The target is glutathione-S-transferase from Hyphomicrobiales, possibly a single domain of it: MSSLYHNPMSSSSRFIRLILHEYDFKPNMIEEFPWEKRRNFLEINPAGTLPVYVDDDNNIFCGSTVISEYINETQIDIKNNKNFLPSNSLQKAEIRRLVEWFLQKMEQDVTYPLLNERVYKLQMKVEQGGGSPDSTILRIARNNMQQHIKYMTWLIKSRSWIAGNHISYADFAAAASISTLDYIAEINWDSISVIKEWYQSIKSRPSFRPLLSERIRGLLPVSHYANLDF

The starting design is a 77-residue minibinder: SKQLEQALDIIRARVPGAEKYEPLFEEFAKLIDNDDDELTDEEQDEVAEKLGSAPGTSGSILSAAFFAALIEIQNNS

Backbone model:
Amino acid sequence: MSSLYHNPMSSSSRFIRLILHEYDFKPNMIEEFPWEKRRNFLEINPAGTLPVYVDDDNNIFCGSTVISEYINETQIDIKNNKNFLPSNSLQKAEIRRLVEWFLQKMEQDVTYPLLNERVYKLQMKVEQGGGSPDSTILRIARNNMQQHIKYMTWLIKSRSWIAGNHISYADFAAAASISTLDYIAEINWDSISVIKEWYQSIKSRPSFRPLLSERIRGLLPVSHYANLDF
Amino acid sequence: SKQLEQALDIIRARVPGAEKYEPLFEEFAKLIDNDDDELTDEEQDEVAEKLGSAPGTSGSILSAAFFAALIEIQNNS
């Protein structure tokens, strides 16, 4: 049986969960908390990062880029002609750039600071970095989010989907990030109707259901989190 | 505006080959030439639209660089 080491509030983990679900993969889900530095996890991935996928043959794939590229290379000829990373080199390059934009640039500017301060630090011991949220970090991240939202709005308005005229890995990466922020009530949907319509279309896909049903211990989601018509 | 000139300067410093777009940058400075320190949301959208219209992959790179520059300016102010 295949396995996915993930954290429920990790954008890169959610990105891979969406892709696996789009291809009807149902791995055994193993929650991992990187600050715990579990020995058995570090033996599989010495970098200590998430996600990590282990297939039925016990091959180990570390990192969202590695996993997503492997899935695309092995599944595109088999399942329903779904092609979220098309073969045209320029289209592929733009999709890859935007996957990195949301999982690295937006992650650094917005998503990780907000999740670390509001979720992870409450799960950590003091010696692991735990503590109360830092209001300066939160304010900066929220200001950065406004610029990222404007960029997303422009991308969707000019292209229909994040990277072009068809849904792609870039949309799943962006939606994965947005879904973590929505869980903790950081998204003001009333002012961003272009992004809201785009997100509703992705949120309504069957692949998104496990993310919407999952609950973080001790942390209730925003009331509209699982509503498709919110 | 001061914010637009700062953003264009960051783009000039960070994006290889940005000098071939200097006529476009000068055109923006004239079209959105006001003494305000910051761009309005509408002005930001207008700049992004114009930069995004550049041919090939340049539109994607320039529009991304603009929003990255705005974040950097905001964080250093």

The site is a helical surface of the target, met by helices 3 and 4 of the binder. From helix 3, D41 and Q44 make polar contacts with target K150, and A48 rests on target W154. Helix 4 runs from S60, hydrogen-bonded to target E94 and R159, to Q74 and N75, which bond to target N143 and N144. Between them, binder S63, A64, F67, L70 and I71 lie against a patch formed by target W101, Q147, H148, K150, Y151 and W154.

All structures and effects on binding described here are computed predictions, not measurements. Each mutant is compared with the parent sequence, meaning the best design up to that point.

## Mutant 1: S60N

In S60N, the swap replaces the helix 4 serine that hydrogen-bonds to target E94 and R159. Set against the parent sequence, the mutant is predicted to be a stronger binder, and it is carried forward. Asparagine keeps those bonds and also packs against E94, so its slightly larger amide probably fills the site better while still suiting the charged partners.

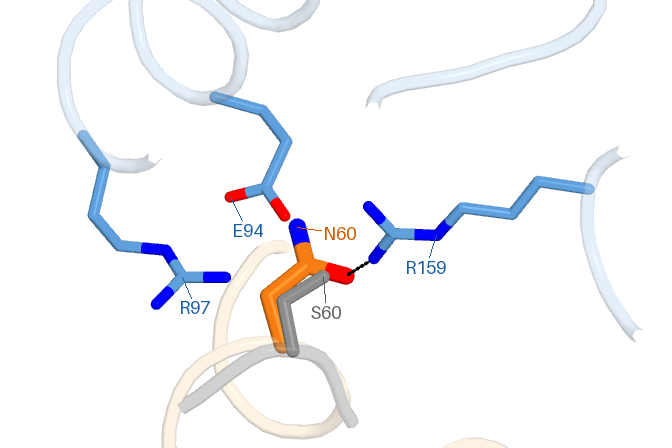
S60N beside target E94, R97 and R159, with the old side chain in gray, the new one in orange and target residues in blue. Here and below, any dashes link polar atoms that lie close in one sampled model; some don't hold up in repeat predictions, and the text doesn't count them.

## Mutant 2: N60W

Consider N60W, which puts tryptophan in place of the asparagine bonded to target E94 and R159. It tends to worsen predicted binding, and N60 stays. The complex cannot be modelled with confidence, so losing the amide's hydrogen bonds is only a possible explanation.

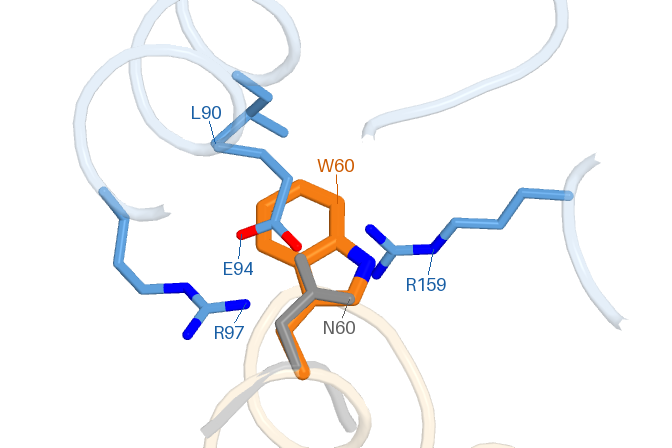
N60W with target L90, E94, R97 and R159.

## Mutant 3: N60P

N60P exchanges the same asparagine, the partner of target E94 and R159, for proline. With this swap in place, the design is predicted to bind worse, and the parent sequence stands. No reliable binding geometry emerges. Proline has no polar side chain and lacks a backbone NH, so it may both forfeit the hydrogen bonds and disturb helix 4.

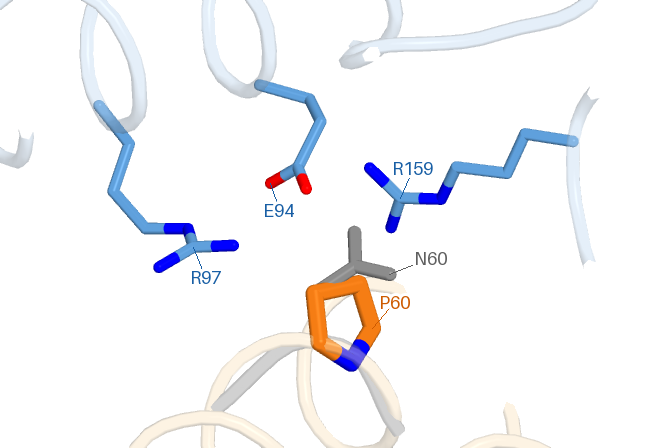
N60P with target E94, R97 and R159.

## Mutant 4: E49D

Binder E49, on helix 3, only grazes target W154 and S158. E49D is expected to improve binding, and it joins the parent sequence. The aspartate forms a hydrogen bond with W154. Since the charge is unchanged, the gain probably comes from geometry, with the shorter side chain placing its carboxylate where the indole NH can reach it.

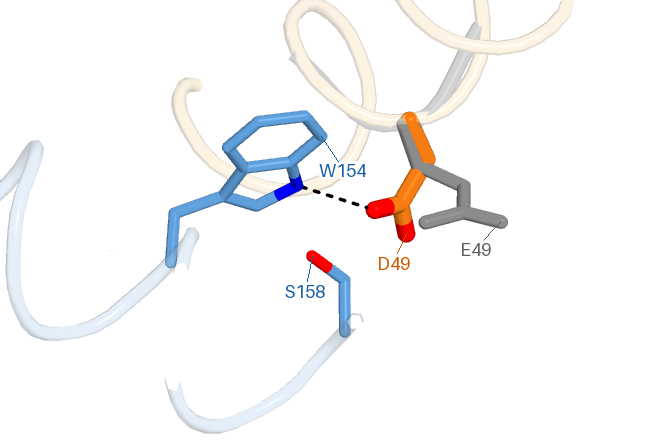
E49D with target W154 and S158.

## Mutant 5: I71H

Binder I71, on helix 4, lies against target Q147 and H148. I71H appears highly detrimental to predicted binding and is dropped. The mutant has no dependable modelled complex, but a flat, polar imidazole may be a poor substitute for a branched hydrocarbon on this surface.

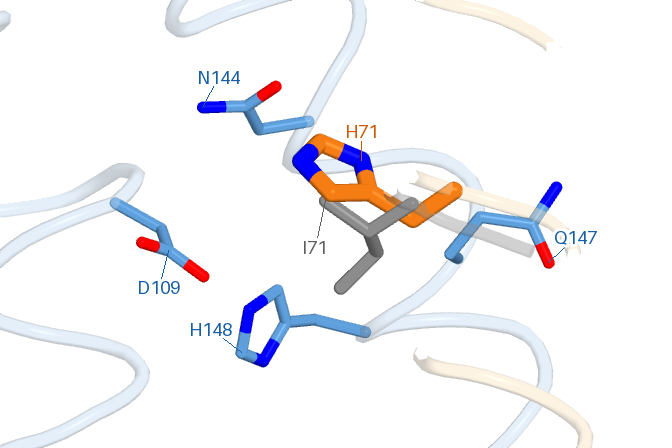
I71H with target D109, N144, Q147 and H148.

## Mutant 6: A48I

A48I enlarges the helix 3 alanine that rests on target W154. Compared with the parent sequence, this mutant is predicted to be a far weaker binder, so alanine remains. Its placement on the target is uncertain. One possibility is that isoleucine, which branches at the β-carbon, puts bulk too close to the helix backbone.

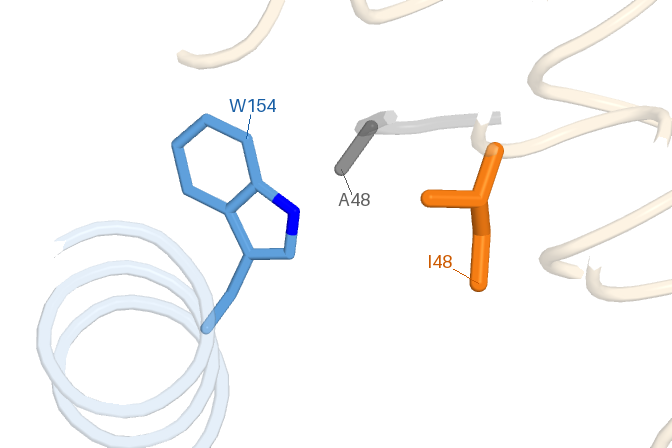
A48I laid onto the earlier design's pose, with target W154.

## Mutant 7: S63V

Take S63V, at a helix 4 serine that also contacts target W154. The swap tends to improve computed binding and is retained. Valine keeps the contact with W154 and reaches target Y151 as well. A compact nonpolar side chain likely suits these aromatic rings better than a hydroxyl does.

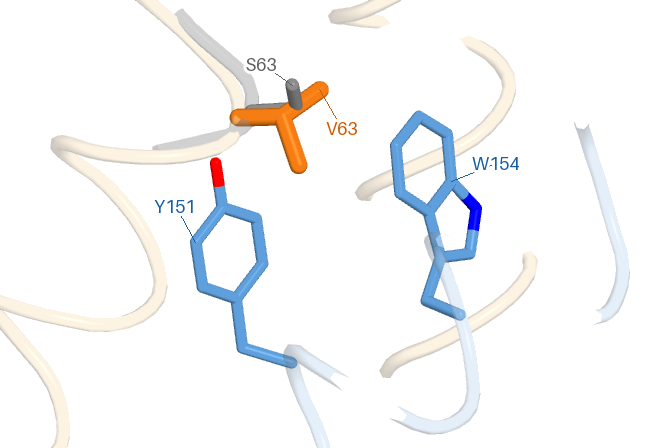
S63V with target Y151 and W154.

## Mutant 8: A68D

The parent sequence now carries E49D+S60N+S63V, and its A68, on helix 4, makes only glancing contact with target W101 and K105. With A68D in place, the design is predicted to bind about as well, and the swap is not kept. Aspartate forms a salt bridge with K105, and binder Q74 gains a hydrogen bond to target Q147. However, the new carboxylate sits near target D109, where repulsion may cancel the benefit.

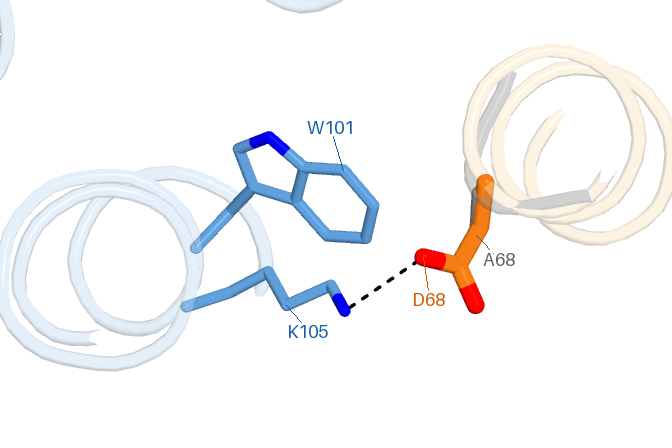
A68D with target W101 and K105.

## Mutant 9: A64V

Binder A64, on helix 4, sets its methyl group against target W101. A64V is expected to weaken binding greatly, and alanine is kept. There is no trustworthy structure to inspect, but so large a penalty for a modest increase in size suggests that little room is available here.

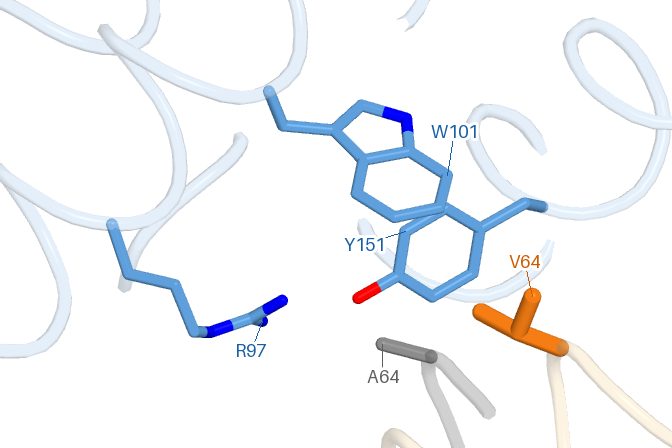
A64V with target R97, W101 and Y151.

## Mutant 10: D49E

D49E restores glutamate where the binder's aspartate hydrogen-bonds to target W154. The reversal appears detrimental to modelled binding, so D49 stays. Glutamate again only brushes W154, and a hydrogen bond gained between binder Q44 and target K150 evidently does not compensate. This supports the inference that side-chain length matters at position 49.

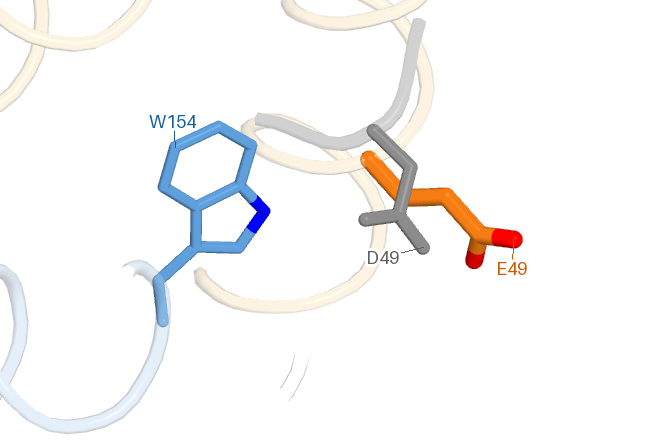
D49E with target W154.

## Mutant 11: N60Q

N60Q lengthens the binder amide that bonds to target E94 and R159 and packs against E94. Relative to the parent sequence, the mutant is a weaker binder in the prediction and is set aside. Glutamine still touches E94 but loses the hydrogen bonds, probably because the extra methylene carries its amide out of position.

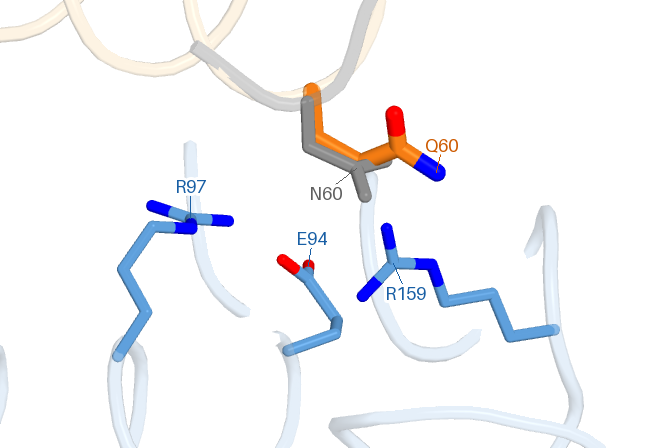
N60Q with target E94, R97 and R159.

## Mutant 12: N60W

N60W again removes the asparagine bonded to target E94 and R159, now in a parent sequence that includes E49D+S63V. Here it tends to leave predicted binding alone, and N60 is retained. Tryptophan lies against target L90 and E94. Elsewhere, binder Q44 gains a hydrogen bond to target K150 and binder I61 meets target R97, while binder D45 loses a salt bridge with target K157.

New packing may offset the lost polar contacts. The contrast with mutant 2 suggests that tolerance for tryptophan depends on the rest of the interface.

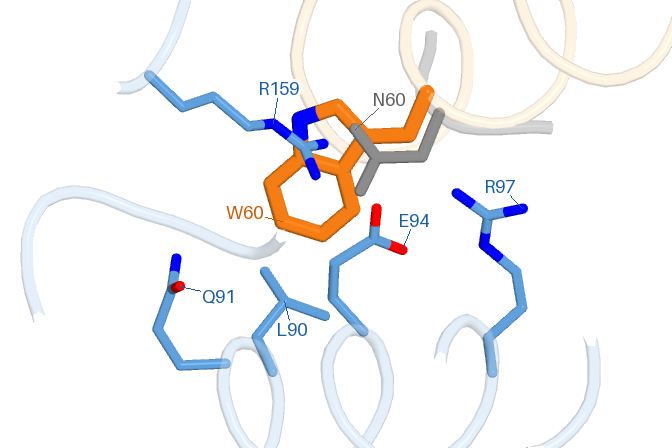
N60W with target L90, Q91, E94, R97 and R159.

## Mutant 13: A64D

A64D introduces a charge at the binder alanine facing target W101. With this swap, the design is predicted to bind far worse, and the parent sequence is unchanged. Aspartate still contacts W101 and adds a salt bridge with target R97 and a hydrogen bond to target Y151, so the contacts alone do not explain the loss. Crowding, or the cost of stripping water from a carboxylate, may outweigh them.

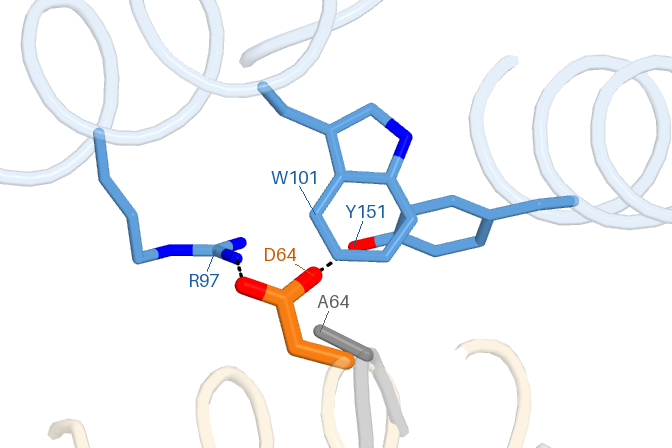
A64D with target R97, W101 and Y151.

## Mutant 14: Q74A

Binder Q74, near the end of helix 4, lies against target N143 and hydrogen-bonds to its backbone. Q74A is expected to weaken binding and is not adopted. A backbone hydrogen bond still links the alanine to N143, but the packing is gone, which suggests that glutamine's reach helps secure this end of the helix.

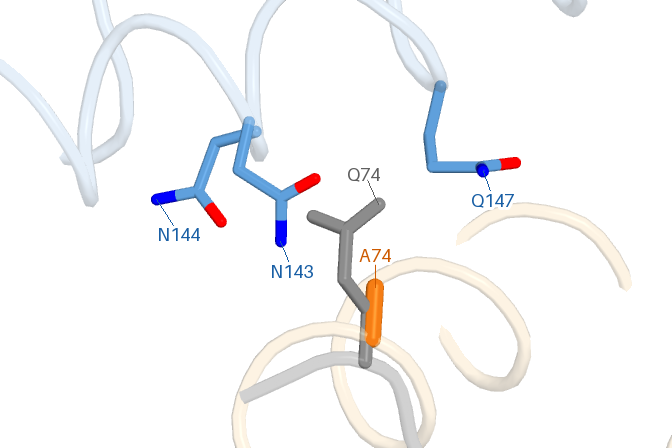
Q74A with target N143, N144 and Q147.

## Mutant 15: A48K

A48K puts lysine in place of the binder alanine touching target W154. It appears strongly detrimental to computed binding and is discarded. Lysine still meets W154, but the contacts of helix 4 shift. Binder F67 leaves target K150 for W101, Q147 and H148, while binder L70 loses target Q147 and binder I71 loses target H148. A positive charge near target K150 and K157 may be what unsettles the interface.

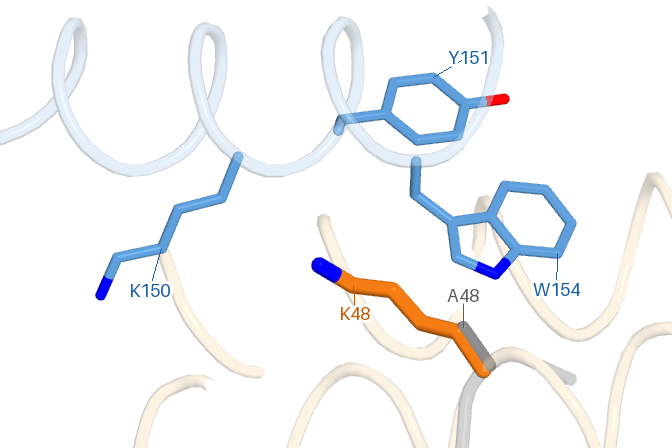
A48K with target K150, Y151 and W154.

## Mutant 16: A64M

A64M places a long, flexible, nonpolar side chain where the binder's alanine meets target W101. Set against the parent sequence, the mutant is predicted to be a much weaker binder, and A64 stays. No convincing complex is obtained. Since valine, aspartate and methionine differ in chemistry yet all fare badly, size is the likeliest common cause.

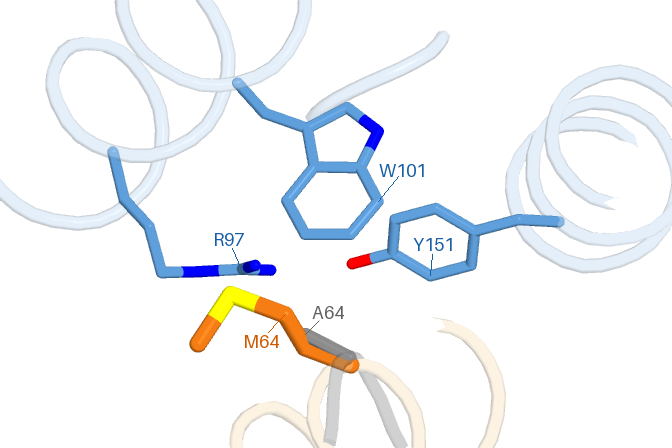
A64M with target R97, W101 and Y151.

## Mutant 17: A48L

Consider A48L, another swap of the helix 3 alanine on target W154. It tends to improve predicted binding and enters the parent sequence. Leucine packs against W154, and binder F67 and Q74 gain contact with target Q147, the latter with a hydrogen bond. In exchange, Q74 stops packing against target N143, and binder D41 loses its salt bridge with target K150.

Leucine plausibly covers more of the indole than alanine does, without isoleucine's β-branch or lysine's charge. The adjustments around Q147 may also contribute.

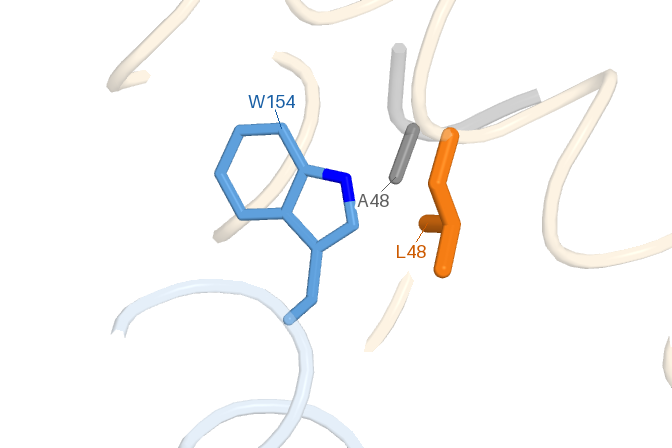
A48L with target W154.

## Mutant 18: A68D

In the parent sequence containing L48, binder A68 still only skims target W101 and K105. With A68D in place, binding is predicted to be about the same, and alanine is retained. Aspartate packs against K105 and forms a salt bridge with it, but remains close to target D109. Attraction and repulsion again seem to balance.

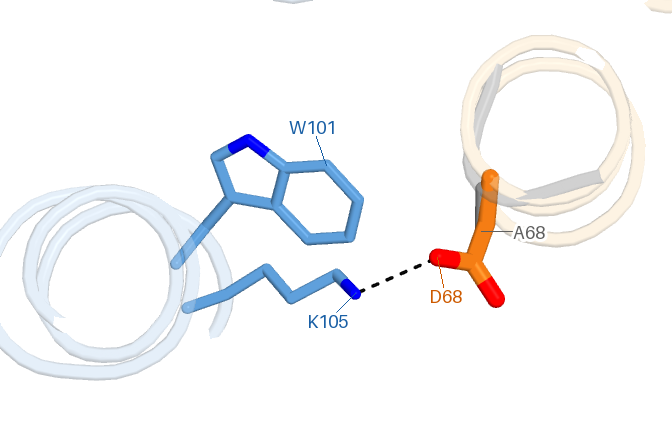
A68D with target W101 and K105.

## The resulting design

The best design in the series carries A48L+E49D+S60N+S63V: SKQLEQALDIIRARVPGAEKYEPLFEEFAKLIDNDDDELTDEEQDEVLDKLGSAPGTSGNILVAAFFAALIEIQNNS

It is predicted to bind far better than the starting design, and its interface is modelled with confidence.

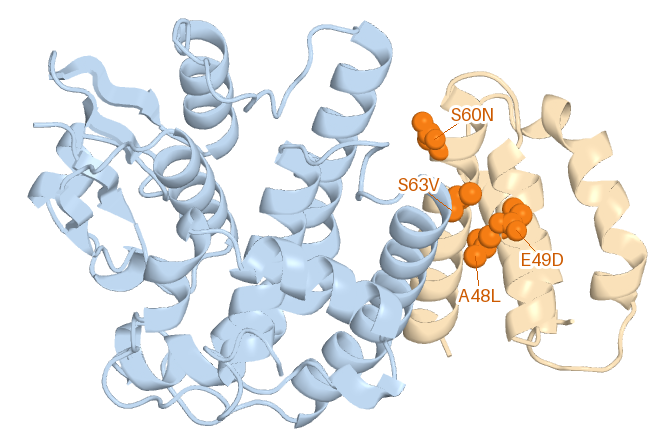
The whole final complex, with the target in pale blue, the binder in pale orange and the side chains that differ from the start as orange spheres.

The predictions favor a binder that fits closely around target W101, Y151 and W154. On helix 3, this means leucine at position 48 to cover W154 and aspartate at 49 to hydrogen-bond with it. On helix 4, it means a compact nonpolar valine at 63 and a small alanine at 64. Binder F67, L70 and I71 continue the nonpolar face across target Q147, although of these only position 71 is tested by a swap.

At the ends of that face, the predictions favor amides of suitable length. Asparagine at binder position 60 engages target E94 and R159, and glutamine at 74 engages target Q147. The untested binder N75 bonds to target N144.

The swaps predicted to cost most are larger residues at binder position 64, isoleucine or lysine at 48, and histidine at 71. Glutamate at 49, proline or glutamine at 60, and alanine at 74 are also disfavored, while tryptophan at 60 is at best neutral. An added salt bridge brings no predicted gain where the new charge lies beside a like charge, as at 68, or where space appears tight, as at 64.